Side-chain swaps in a minibinder against a bacterial glycosyl transferase family 28 protein

The target was a bacterial glycosyl transferase family 28 C-terminal domain-containing protein.

Target sequence: MIFVTVGSRNYPFDRLFKRLDALYEDGTLTESMFAQIGTSTYKPKNYDFKEFVSPEEFVELIEKADIVVTHGASGSIMKALNAGKKVIAVTRLEKYGEHINDHQIQNNEAFSSNKYVLMADLELDDLGECFKKIYNGTADIVPWENKDPLAIVKMIDKFIQENW

Starting binder sequence: GSYDEEVLRVLEKGKKSSKSEAKELNKEVVKNFNKYKKKIEKSKDPKDKQRLKRELLIKVADPFEVLYNLVKLQ

Computed backbone of the complex, before any changes:
């Protein structure tokens, strides 16, 4: 199963959801997908979607997924990586009204340059190839290095206990 | 302790980061630290102090984890 999530931002990302439909129509994608489309106005034709999901639904969808497609928000990327999922990172661009700026480029590049995600082209032209590389085992990605997120939480908990 | 040094190192690097997301996460963590320090200092009940510390942890744990990893990726 593929899980697509673009967060709950006020900006649409219709360009992504149209491209995903085109990948079903040309036969590149055949497996099931669930998309959290947020405030996007385009309605997918070839896959299941919902505007928003509860925190519990989000956790279930992440756990069921083999591939997570998400935007350049580090929190969303890390939740998928912490669950051991393969991540395709897509980039919201200011020129398309998808974000207030282009900072998602640098966010996605931080993870991609370390090979933790497969970053799709800014125009999404290679999105189909991103999926094919994952299916073929040829994606240039490595396992996520943060193996114990509980150690980080324990670190800041101990800091709070000792200083407050 | 060693946890104090690591937390402070991460917050200092986040404050000075060239990445806007790291700066915003740093500001969020520090804002909650300052807010809860005042609340905990006013509290006269040890059980209430522990409740406030748990509330602080809940508010800062996720943004601190993201910040920690962003600093590490630099």
């Amino acid at each position: 199963m593929i899980f697509v999530t673009v967060g709950s931002r006020n900006y649409p990302f219709d360009r992504l959801f149209k491209r995903l439909d085109a990948l079903y129509e040309d036969g590149t994608l055949t497996e099931s997908m669930f998309a959290q489309i947020g405030t996007s106005t385009y309605k997918p034709k070839n896959y299941d979607f919902k505007e928003f999901v509860s925190p519990e639904e989000f956790v279930e969808l992440i756990e069921k997924a083999d591939i997570v497609v998400t935007h350049g928000a580090s929190g969303s990327i890390m939740k998928a990586l912490n669950a051991g999922k393969k991540v395709i990172a897509v980039t919201r661009l200011e020129k398309y009204g998808e974000h207030i700026n282009d900072h998602q480029i640098q966010n996605n590049e931080a993870f991609s340059s370390n090979k933790y995600v497969l970053m799709a082209d800014l125009e999404l032209d290679d999105l189909g190839e991103c999926f094919k590389k994952i299916y073929n085992g040829t994606a240039d990605i490595v396992p996520w290095e943060n193996k114990d997120p509980l150690a980080i939480v324990k670190m800041i908990d101990k800091f709070i206990q000792e200083n407050w | 302790g060693s946890y104090d040094e690591e937390v402070l190192r991460v917050l200092e690097k986040g404050k000075k980061s060239s990445k806007s997301e790291a700066k915003e996460l740093n500001k969020e963590v520090v804002k909650n630290f300052n807010k809860y320090k005042k609340k905990i200092e006013k509290s006269k009940d040890p059980k209430d102090k522990q409740r406030l510390k748990r509330e602080l942890l809940i508010k800062v744990a996720d943004p601190f984890e993201v910040l920690y990893n962003l600093v590490k990726l630099q």

Every structure and ranking here reflects how a predictive model saw the interface, and none was measured in a laboratory.

The first step paired K37V in the binder's second helix with V66Y in its third. K37 had rested against target W164, and V66 against target S74 and M78. The variant ranked far lower than the start, which remained the working design. No reliable binding pose emerged. Tyrosine may have been too bulky for its site, but the loss of the lysine could also have mattered.

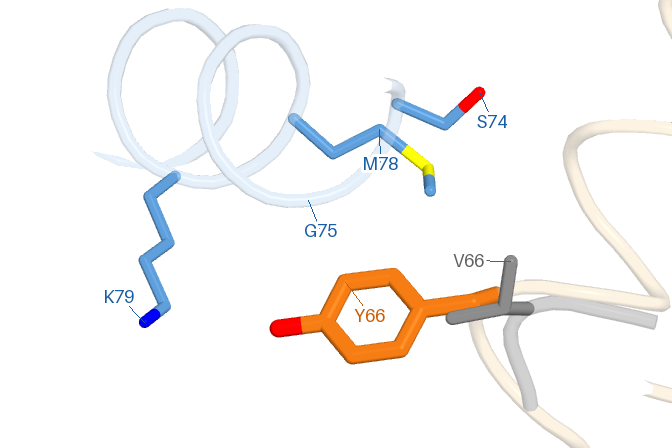
V66Y near target S74, G75, M78 and K79, with the old side chain in gray, the new one in orange and target residues in blue. Dashes in these pictures mark polar contacts in a single prediction; the text counts only contacts that most of the models share.

F64M replaced a third-helix ring that lay against target I152, M155 and I156. This swap ranked lower and was dropped. Methionine reached only I156, and binder F33 and Y68 each lost a contact, although binder L57 gained some. A broad, rigid ring probably covered this nonpolar patch better than a flexible chain could.

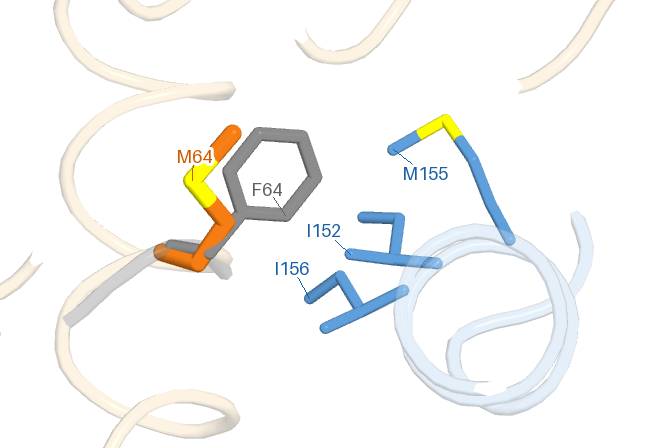
F64M beside target I152, M155 and I156.

In the same helix, L56A shortened a leucine that touched target I160 and W164. The result ranked lower than the working design. Alanine still met W164, but both it and the neighboring binder L57 lost touch with I160. New contacts elsewhere apparently did not make up for the thinner cover over that isoleucine.

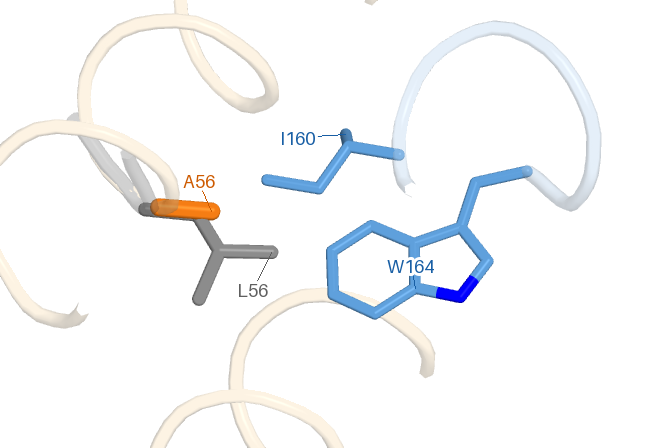
L56A with target I160 and W164.

The next step combined two third-helix swaps, K53Q and Y68T. K53 had lain along target I160 and W164, while Y68 had covered target I152 and M155. Together they ranked far lower, and the binder could not be placed with confidence. Both swaps shortened side chains lying on nonpolar surface, so either might have removed needed packing.

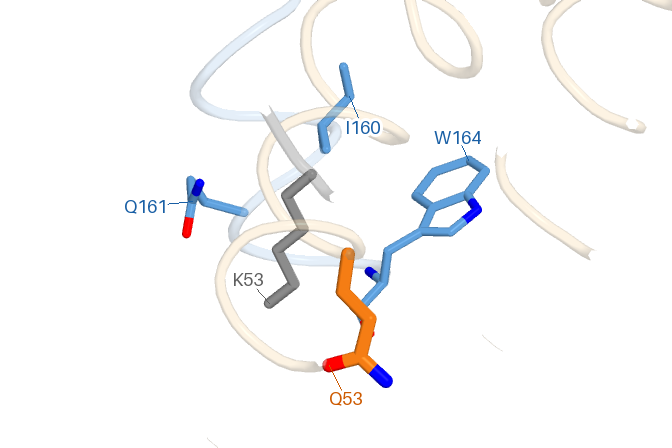
K53Q laid onto the earlier design's pose, near target I160, Q161 and W164.

Y36F removed the hydroxyl from a second-helix tyrosine that only grazed target W164. It ranked about level with the working design and was not kept. Phenylalanine stayed just as peripheral, which suggested that the hydroxyl contributed little. Elsewhere, a backbone hydrogen bond appeared between binder L73 and target N114, without evident benefit.

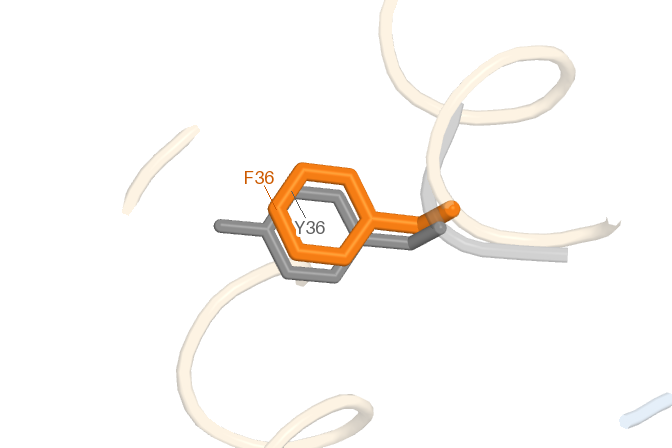
Y36F, with no target residue close enough to be drawn.

K16G in the first helix came together with E65A in the third. K16 had no lasting contact with the target, whereas E65 touched target M78 and I152 and hydrogen-bonded to N82. The pair ranked far lower and gave no dependable pose. Alanine gave up most of an interface side chain, and glycine may have loosened the first helix, but this step alone could not separate the two effects.

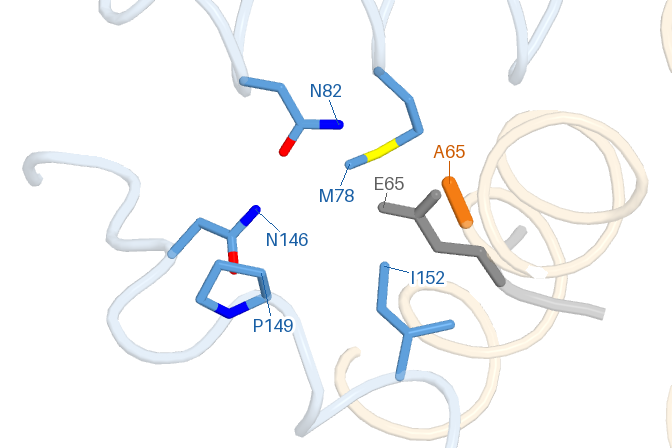
E65A among target M78, N82, P149 and I152.

E21Y changed a second-helix glutamate that hydrogen-bonded to the side chain and backbone of target S74, and to target N107. The variant ranked lower, with its position on the target uncertain. A carboxylate can accept several hydrogen bonds in a small space, and a large ring with a single hydroxyl probably could not reproduce that arrangement.

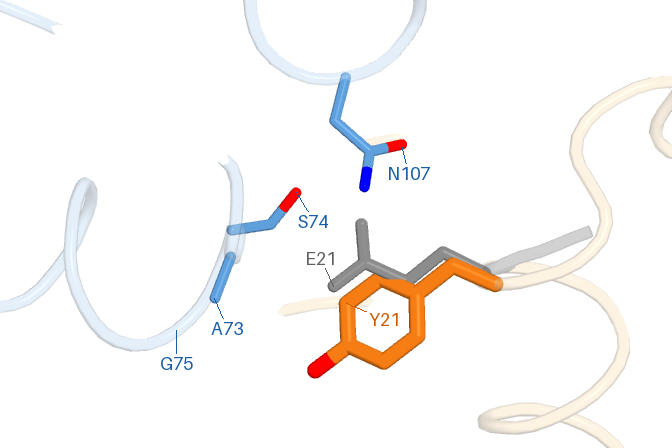
E21Y laid onto the earlier design's pose, by target A73, S74, G75 and N107.

The following step made Y3D in the first helix and D62E in the third. Y3 had leaned on target M155 and K158, and D62 had scarcely reached target K79. This combination ranked higher and became the working design. D3 kept both of the tyrosine's partners and added a salt bridge to K158, while the longer E62 formed one with K79. Binder E65 also picked up target P149. Better pairing with the two lysines was the likely cause, though neither swap could be credited alone.

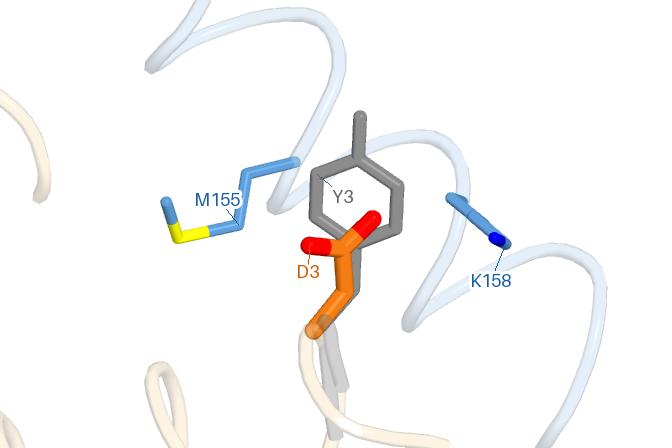
Y3D next to target M155 and K158.

S20A took away a second-helix hydroxyl that hydrogen-bonded to target H103. The ranking was essentially unchanged, and serine stayed. Alanine sat against H103, and a backbone hydrogen bond formed with target Q106, so the new contacts may have offset the lost one.

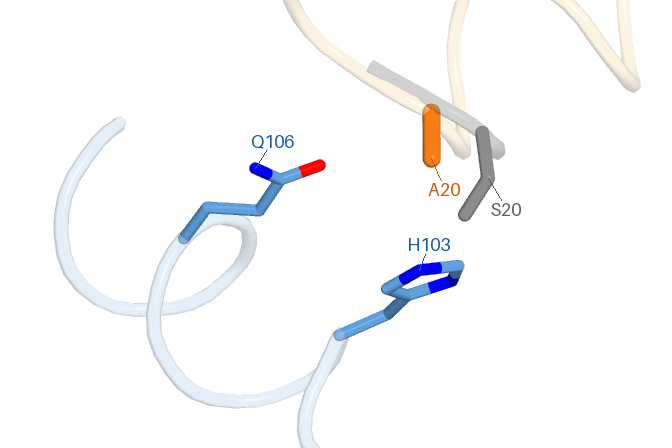
S20A with target H103 and Q106.

F33Y in the second helix was tried with V60F in the third. F33 had nestled among target I156, F159, I160 and W164, with a backbone hydrogen bond to W164, while V60 had only brushed I156 and I160. The variant ranked lower. F60 now met I156, but Y33 retained only its packing with F159 and W164, and binder F64 and Y68 both lost target M155. An added hydroxyl, an added ring or both may have disturbed a closely fitted nonpolar cluster.

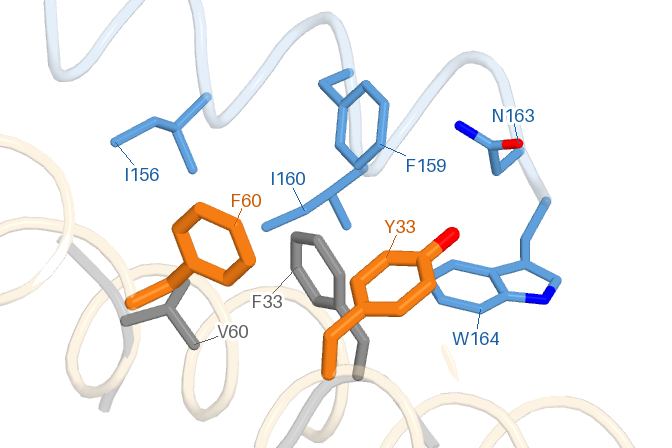
F33Y and V60F around target I156, F159, I160 and W164.

Two third-helix swaps came next, K47E and V66I. K47 had no regular partner on the target, and V66 lay against target S74 and M78. The pair ranked higher, and both were carried forward. E47 likewise made no steady contact, while I66 touched target G75 and M78. One extra carbon plausibly improved the fit where tyrosine may have been too large, although an effect of the charge reversal at binder position 47 could not be excluded.

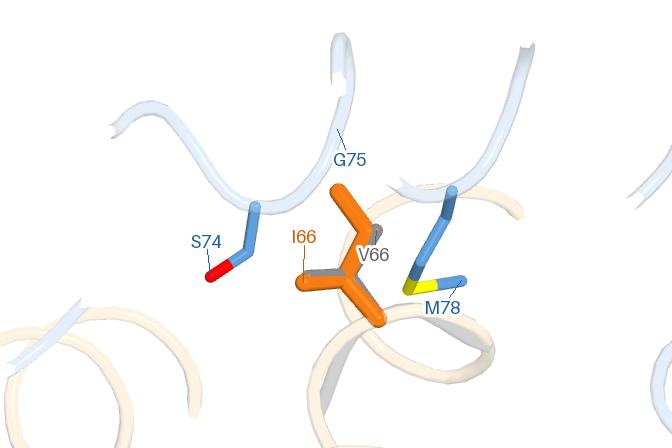
V66I against target S74, G75 and M78.

L8Y enlarged a first-helix residue that touched target F159, and the accompanying N69D put a charge on a third-helix residue that touched target M78 and W144. This design ranked far lower, and no convincing complex was predicted. Holding a carboxylate against nonpolar side chains is generally costly, but crowding by the new tyrosine was also a possible cause.

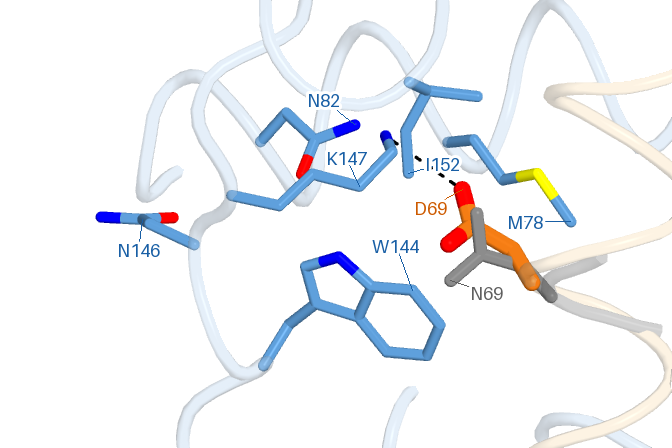
N69D near target M78, N82 and W144.

E65A was then made by itself, at a point when the glutamate touched target M78, P149 and I152 and hydrogen-bonded to N82. Alone, it ranked lower. Alanine kept only a faint contact with I152, so the longer side chain seemed necessary to span this site. The fall was smaller than with K16G alongside, hinting that glycine had added harm, though the working design had changed in between.

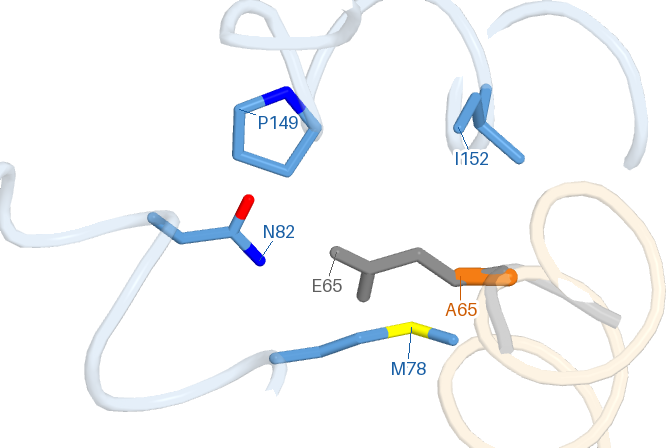
E65A with target M78, N82, P149 and I152.

K53S cut back the third-helix lysine that ran along target I160 and W164. This single swap ranked far lower and left the binder without a trustworthy pose. Lysine carries four methylene groups beneath its charge, and these probably served as nonpolar packing that serine could not supply. The earlier pair containing K53Q was consistent with that reading.

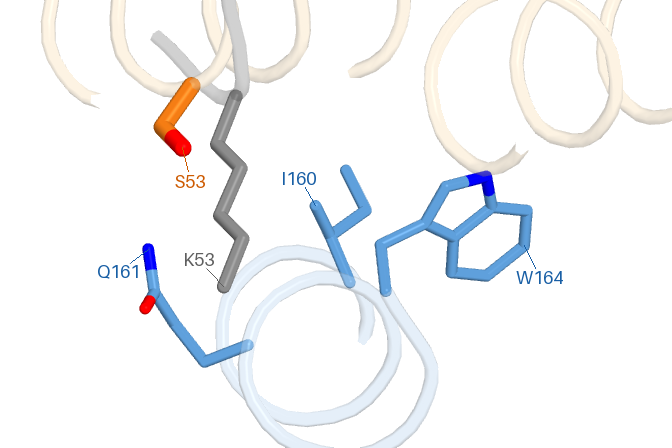
K53S laid onto the earlier design's pose, beside target I160, Q161 and W164.

D4N neutralized a first-helix aspartate that touched target F159 and sat close to the like charge of target E162. It ranked about the same and was not adopted. Asparagine held on to F159 and hydrogen-bonded to E162. That apparent improvement did not register, perhaps because water had already screened the repulsion.

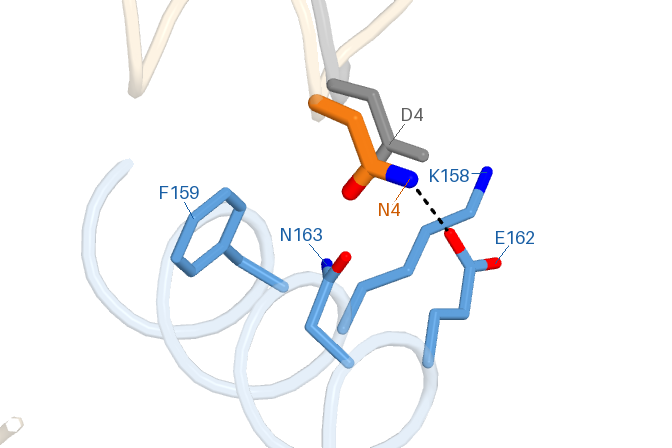
D4N near target K158, F159, E162 and N163.

L70V trimmed a third-helix leucine that rested on target S74. The smaller residue ranked higher and entered the working design. Valine itself hardly reached S74, but binder E21 and I66 both gained packing against it. Removing bulk may have let these neighbors settle closer to the target.

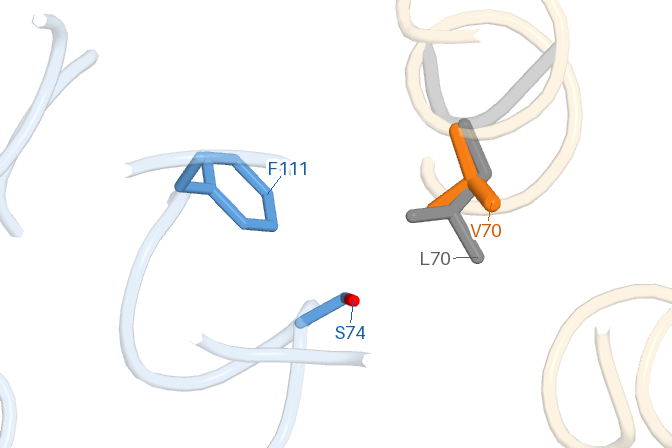
L70V with target S74 and F111.

Another step joined K37M in the second helix to E65I in the third. K37 had touched target W164, and E65 had met target M78, P149 and I152 while hydrogen-bonding to N82. The variant ranked far lower. The binder took up a different pose, with I65 on target A110 and F111 and M37 lacking any stable contact. One or both of the original residues probably helped to set the binder's orientation.

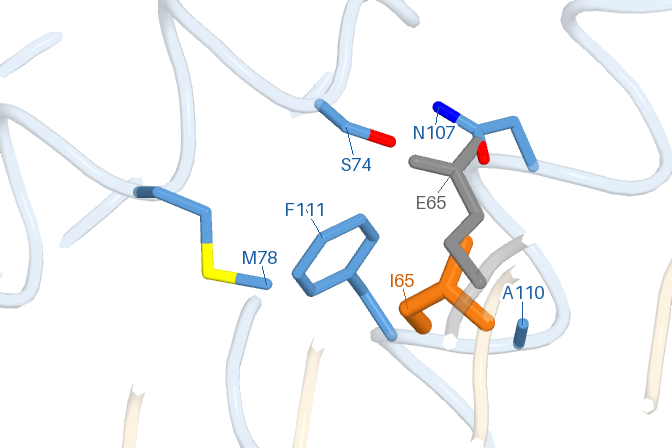
E65I with the old binder laid onto the new pose, near target M78, A110 and F111.

L8V in the first helix was combined with L73K in the third. L8 had touched target F159, and binder L73 had sat among target A110, F111, N114 and Y116. These swaps ranked far lower, with no well-defined placement on the target. A charge in that largely nonpolar, aromatic site was a plausible cause, although valine's shorter reach toward F159 may have contributed.

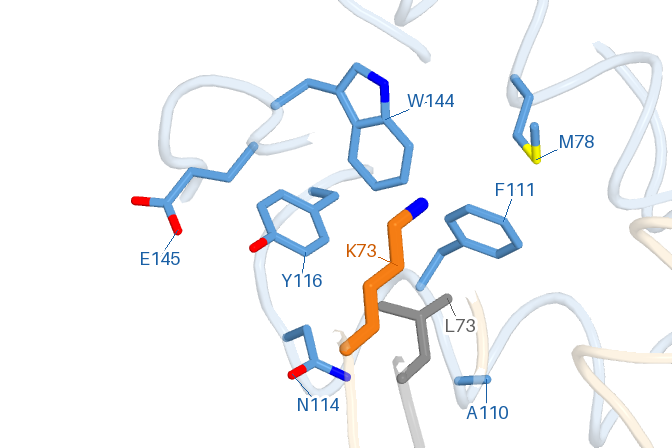
L73K laid onto the earlier design's pose, among target A110, F111, N114 and Y116.

K19L altered the loop between the binder's first two helices, where lysine made only glancing contact with target Q106. The swap ranked higher and was kept. Leucine settled against target Q106 and A110, while binder F33 lost its backbone hydrogen bond to target W164. A compact nonpolar side chain probably suited this surface better, extending the patch already covered by binder L73.

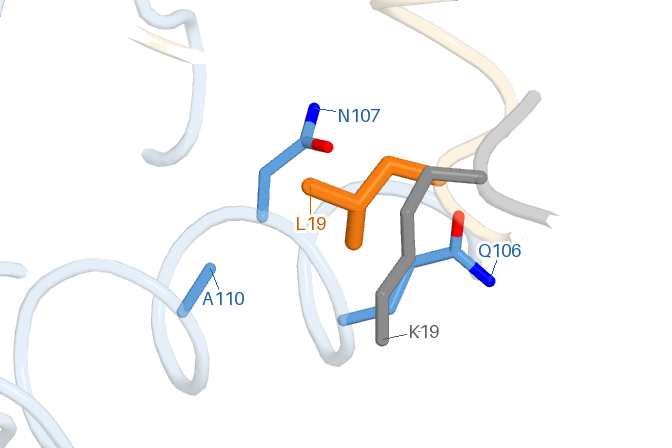
K19L beside target Q106, N107 and A110.

That design was the best of the series. It carried Y3D, K19L, K47E, D62E, V66I and L70V, ranked far higher than the start, and had a confidently predicted interface.

Final binder sequence: GSDDEEVLRVLEKGKKSSLSEAKELNKEVVKNFNKYKKKIEKSKDPEDKQRLKRELLIKVAEPFEILYNVVKLQ

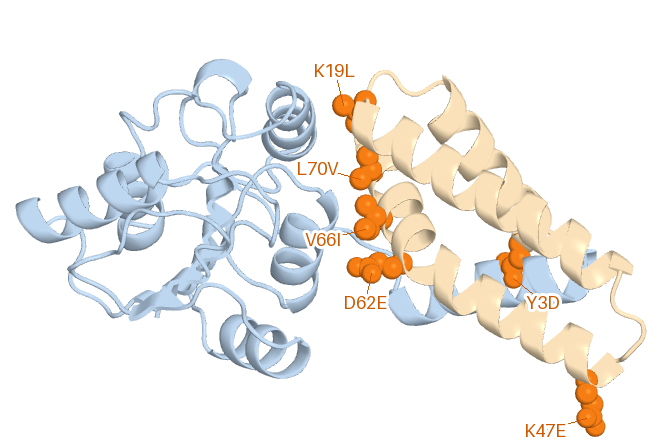
The whole final complex, with the target in pale blue, the binder in pale orange and side chains that differ from the start as orange spheres.

The predictions favored a closely fitted nonpolar cover over target I152, M155, I156, F159, I160 and W164. On the binder, this meant a ring at F64, a full-sized aliphatic residue at L56 and a long side chain at K53, each supported by a single swap. Binder L8, F33, K37 and Y68 lay on the same surface, but were changed only in pairs, so their individual needs remained less certain.

Around target S74, M78 and N107, the predictions favored glutamates at binder positions 21 and 65 and modest branched residues at 66 and 70, with N69 left uncharged. Leucines at binder positions 19 and 73 suited the surface from target Q106 to Y116. Acidic residues at binder positions 3 and 62 were favored as a pair, though only the salt bridge from D3 to target K158 appeared in the final interface. Binder positions 4, 20 and 36 tolerated conservative swaps.

For predicted binding, the clearest things to avoid were shortening binder K53, L56 or E65, giving up the ring of F64, and putting a bulky aromatic in place of E21. The paired swaps also argued, less directly, against large rings at binder positions 60 and 66 and new charges at 69 and 73.